User: A tryptophan in a loop marks this site on the target, a DUF1877 domain-containing protein from Paenibacillus.

The target is: MGMIGHLKQVSPELLNDLIEQKVDAFSILFEESDVNRTLYLDKSWHAIHFLLNGEAWEGEEPLVYAVFGGAAIGGEPNFEEGDEVEEDSPARYLTVEQVKQVSAALQQIPEEELARRFIPARMAELDIYPSTWEDEGELAYVMDYYRELAAYYQEAADNGQAMLLHIG

The starting 63-residue minibinder is: MKERLERLYRQLRPEDADLREAATMLIKALERMPGLSERASPIFRDIFLAFSRQIRAALRRNQ

How do they meet?

Model: That tryptophan, target W57, touches the binder's second and third helices and the loop between them. All structures here are computed, and each effect comes from comparing predicted interfaces, with nothing measured.

User: How does F44->I/R53->K alter binding? In helix 3, F44 touches target W57, and R53 lies against target D88 in a salt bridge.

Model: It boosts predicted binding and becomes the working design. I44 still touches the tryptophan, K53 keeps the bridge, and helix 2 gains contacts with target L126, Y129 and P130. The binder may settle differently, but neither change can be credited alone.

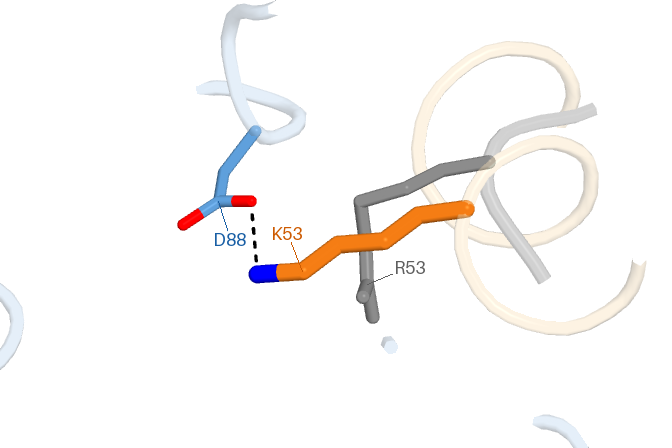
R53->K beside target D88, with the old side chain gray, the new one orange and target residues blue. Throughout, dashed lines are the polar contacts of just the one model drawn; a bond that most other predictions lack is treated as absent in the text.

User: Summarise the consequence of I47->M. In helix 3, I47 sits among target M3, W45, W57 and I167.

Model: Predicted binding is essentially unaltered, so I47 stays. Methionine reaches the same four residues, suggesting that this hydrophobic pocket accepts a flexible side chain of similar size.

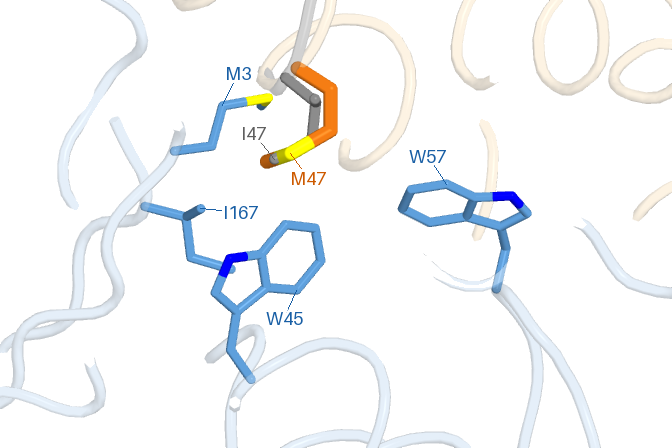
I47->M among target M3, W45, W57 and I167.

User: Would I47->L, in that same pocket, mature affinity?

Model: Yes, predicted affinity rises, and L47 joins the working design. Its partners are unchanged, though binder R4 gains a salt bridge to target E84. Leucine branches farther from the backbone than isoleucine, which may suit both helix and pocket.

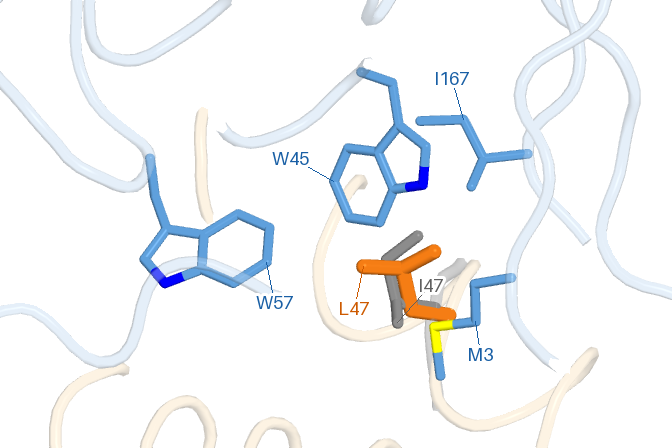
I47->L among target M3, W45, W57 and I167.

User: Does L19->F/L47->Y bind more tightly than the working design? L19, in helix 2, has no steady target contact, while L47 occupies the pocket.

Model: No, it is predicted to bind far less tightly. F19 reaches target M1, while Y47 trades target W45 and I167 for Y129. Tyrosine is probably too bulky for the pocket, although F19 may share the blame.

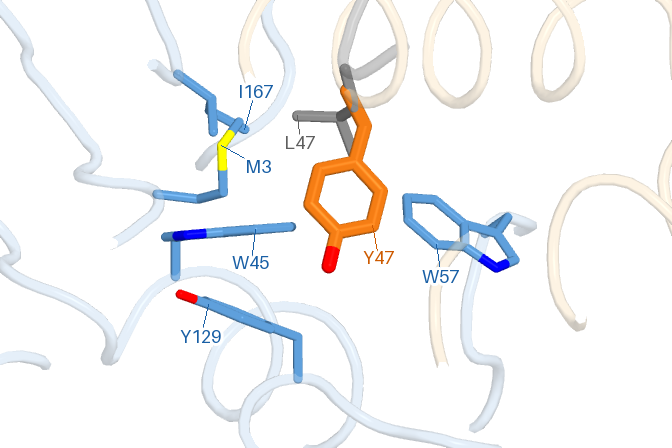
L47->Y with target M3, W45, W57, Y129 and I167.

User: Does binding survive S37->Y intact? This loop serine hydrogen-bonds to target E58 through both backbone and side chain.

Model: No, modelled binding weakens sharply. Y37 loses those bonds and only grazes target F79, while binder R39 shifts from target E61 and V64 to E58. The small serine probably holds the loop in position.

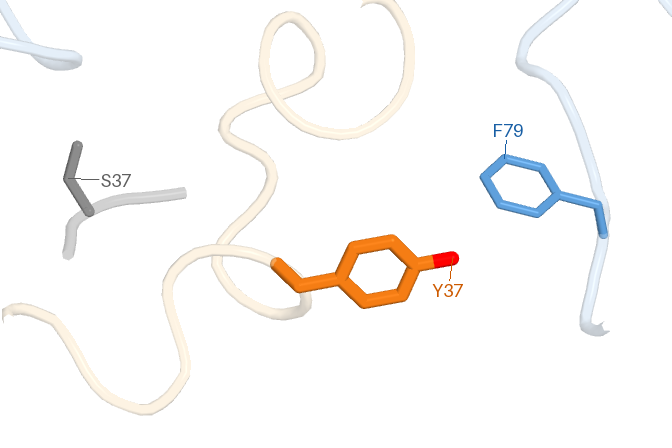
S37->Y near target F79, with the old binder laid onto the new pose.

User: Explain briefly what E21->L does. In helix 2, E21 touches target P130 and hydrogen-bonds to target S131.

Model: It leaves predicted binding about as is, and E21 stays. Leucine keeps the proline contact without the hydrogen bonds, so those may add little net strength.

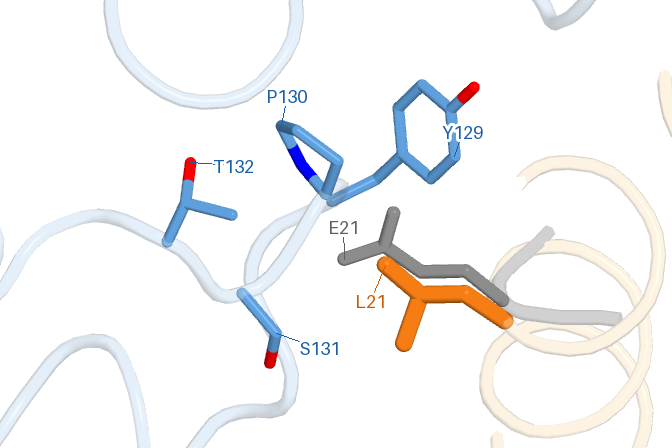
E21->L beside target Y129, P130, S131 and T132.

User: What follows from R39->K/R56->N in helix 3? R39 bonds to the target's G59 backbone, pairs with its E61 and touches its V64. R56 pairs with target E84 and E86.

Model: Computed binding is about the same, so neither is kept. K39 retains only target E61, and N56 has no steady partner. New contacts elsewhere, with target W45 and V85, may compensate, or the lost ones may matter little.

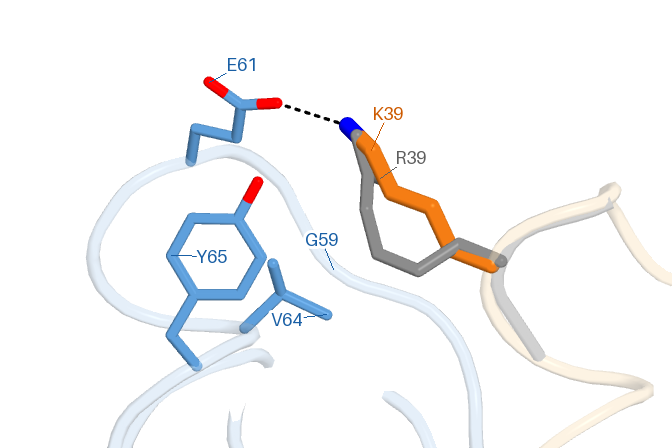
R39->K near target G59, E61, V64 and Y65.

User: Would A40->F count as affinity-maturing? A40, early in helix 3, rests against target W57.

Model: No, it erodes predicted affinity. F40 touches target W57 and E58, but binder L36 loses the tryptophan and binder S37 loses its backbone bond to the glutamate. The ring seems to crowd the neighboring loop.

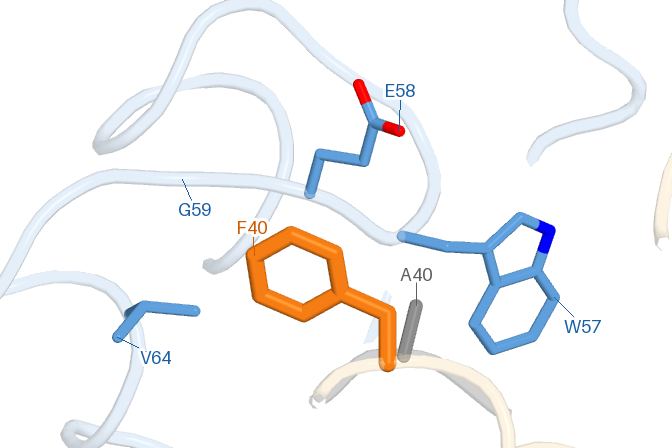
A40->F beside target W57, E58, G59 and V64.

User: Does I44->Q/A50->L tighten binding? In helix 3, I44 touches target W57, while A50 just brushes target S89, I167 and G168.

Model: No, predicted binding is much looser. Q44 still meets the tryptophan and L50 reaches target M3 and G168, but binder L36 loses target W57 and E58. Added polarity at 44, crowding at 50, or both could be responsible.

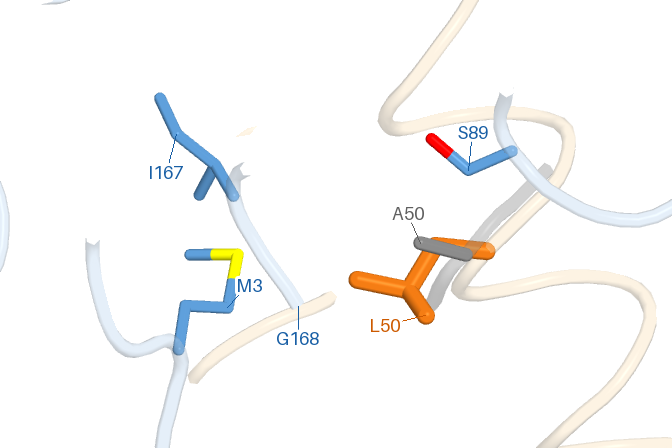
A50->L among target M3, S89, I167 and G168.

User: Does binding come through E21->D/L36->F intact? E21 meets target P130 and S131, and the loop's L36 lies against target W57 and E58.

Model: Yes, it is predicted to hold about level, and the working design stays. D21 preserves the hydrogen bonds, while F36 keeps only the tryptophan contact. Both changes conserve chemical character, which may explain the tolerance.

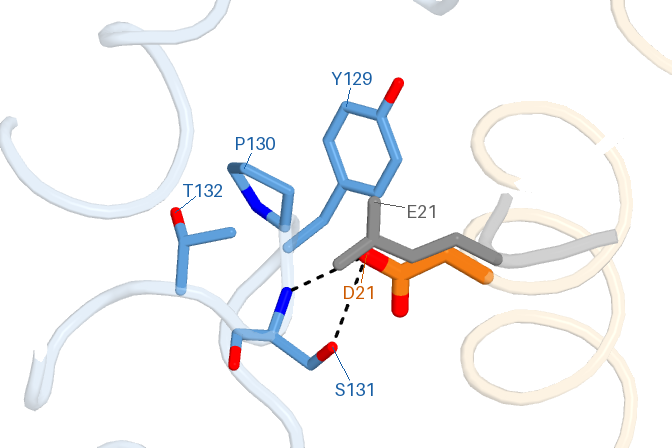
E21->D beside target Y129, P130, S131 and T132.

User: How does I43->Q/Q54->K affect binding? In helix 3, I43 contacts target W57, F68 and R92, and Q54 bonds to the backbone of target G2.

Model: It erodes modelled binding. Q43 retains only target F68, whereas K54 keeps its bond and adds target M3 and G168. Lost hydrophobic packing at 43 is the likelier cause, though the pair cannot settle that.

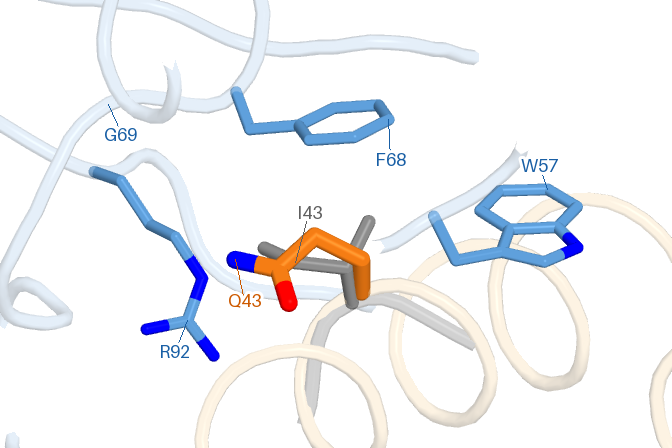
I43->Q with target W57, F68, G69 and R92.

User: Summarise the effect of L49->P. Midway along helix 3, L49 lies against target P77, F79 and S89.

Model: Predicted binding is greatly reduced. P49 loses target P77, and binder L47 loses target W45. Proline cannot donate a backbone hydrogen bond, so it probably distorts the helix that carries much of the interface.

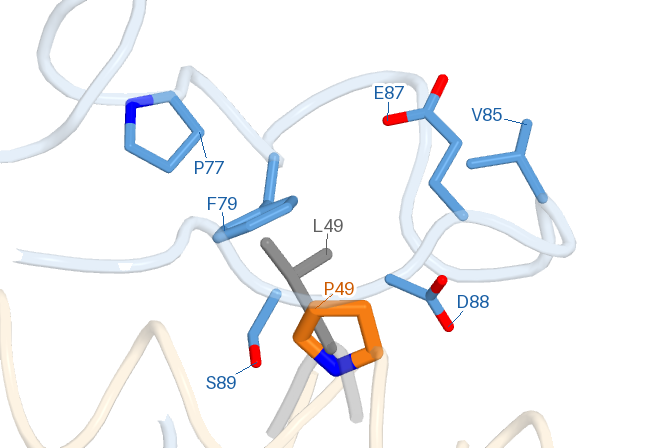
L49->P near target P77, F79, V85, E87, D88 and S89.

User: Would D46->N mature affinity? In helix 3, D46 touches target P90 and forms a salt bridge with target R92, with target E76 nearby.

Model: Yes, computed affinity improves, and N46 is carried forward. It keeps the proline contact, hydrogen-bonds to the arginine and bonds through its backbone to target S89. The neutral amide plausibly relieves repulsion from target E76, which binder P42 now touches.

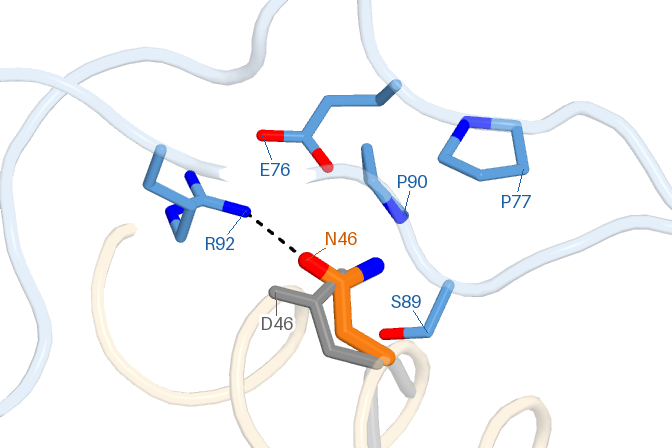
D46->N among target E76, P77, S89, P90 and R92.

User: Does K28->R/L47->Q bind more tightly? K28, in helix 2, touches target D127, and L47 has its four pocket partners.

Model: No, far less tightly in the prediction. R28 adds a salt bridge to the aspartate, and Q47 bonds to the backbone of target I167 but loses target W45. Burying a polar amide probably costs more than these bonds repay, though its effect is not isolated.

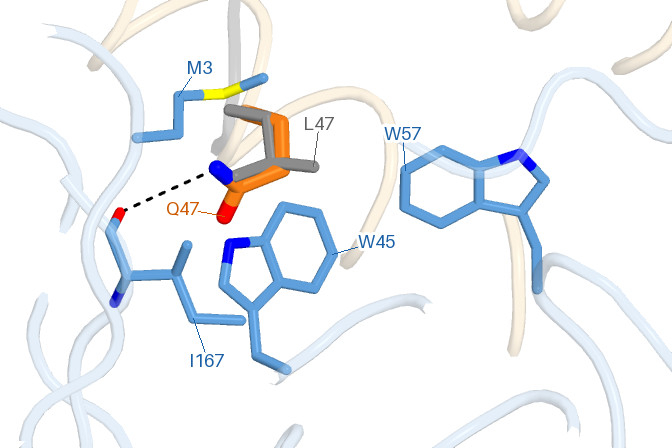
L47->Q among target M3, W45, W57 and I167.

User: Does binding survive P42->A/A58->Q intact? P42, early in helix 3, touches target E76, and A58, near the far end, skims target M1.

Model: Yes, and it is predicted to improve, so both enter the working design. A42 only grazes target E76 and R92, Q58 settles against target M1, and binder K28 gains a salt bridge to target D127. Removing proline may steady the helix, but either change could contribute.

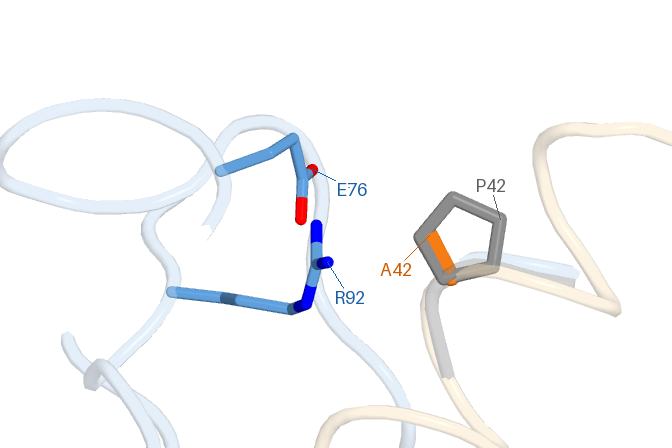
P42->A near target E76 and R92.

User: Explain the effect of F51->L. In helix 3, F51 rests on target M3.

Model: It boosts predicted binding, and L51 is kept. Leucine meets the same methionine, while binder R56 gains a salt bridge to target E86, and binder F48 and L49 lose target V85. These contacts do not clearly explain the gain.

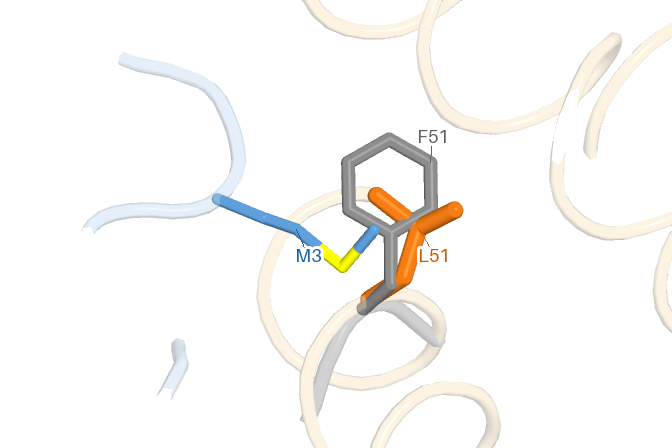
F51->L beside target M3.

User: What is the consequence of R4->P? In helix 1, R4 hydrogen-bonds to the backbone of target D83.

Model: Expected binding is roughly unaltered, and R4 stays. P4 has no steady target contact. The bond seems dispensable, and proline is generally easier to accommodate near the start of a helix.

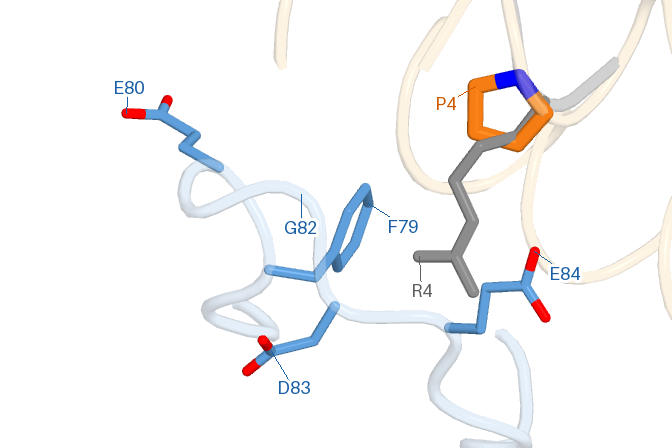
R4->P near target F79, E80, G82, D83 and E84.

User: Would E21->L mature affinity in the present working design? E21 still touches target P130 and bonds to target S131.

Model: No, predicted affinity stays about flat, so E21 remains. Leucine again keeps only the proline contact, supporting the inference that these hydrogen bonds are optional.

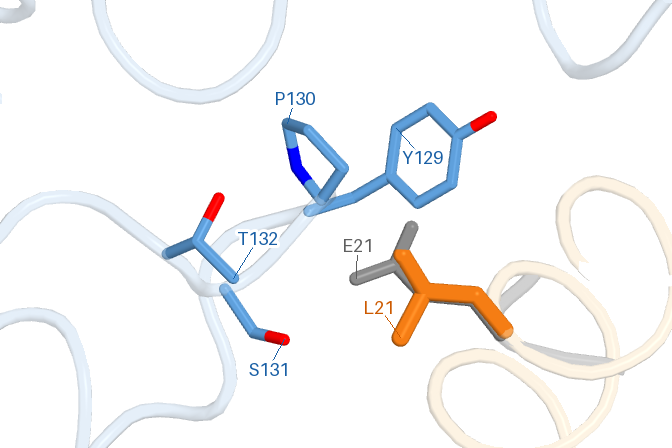
E21->L beside target Y129, P130, S131 and T132.

User: Which design ranks best overall?

Model: The one carrying P42->A/F44->I/D46->N/I47->L/F51->L/R53->K/A58->Q. It ranks far above the start, and its interface is predicted with confidence.

Its sequence is: MKERLERLYRQLRPEDADLREAATMLIKALERMPGLSERASAIIRNLFLALSKQIRAQLRRNQ

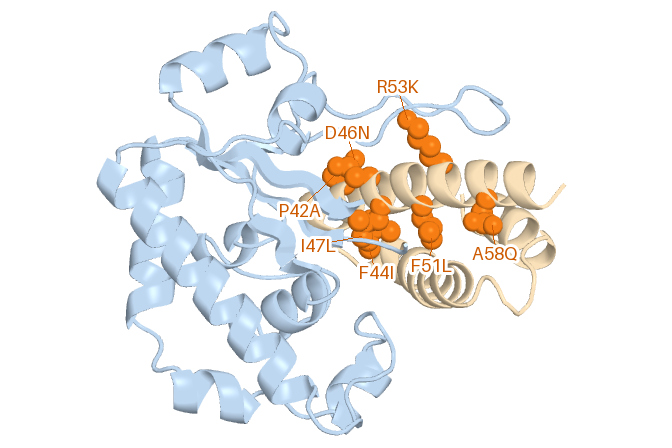
The final complex, with the target pale blue, the binder pale orange and side chains that differ from the start as orange spheres.

User: What does this target want from a binder?

Model: The predictions favor a hydrophobic face of moderately sized side chains on helix 3. At binder position 47, leucine does best of those tried in the pocket formed by target M3, W45, W57 and I167. Binder A40, I43 and I44 surround target W57, binder L49 meets target P77 and F79, and binder L51 suits target M3.

Around that core, they favor serine at binder position 37 to bond with target E58, and neutral asparagine at 46 between target E76 and R92. Binder positions 4, 21, 36, 39 and 56 tolerate the changes tried.

They disfavor large rings at binder positions 37 and 40 and proline at 49. Less certainly, because the evidence comes from paired changes, they also argue against glutamine at 43, 44 or 47 and extra bulk at 47 or 50.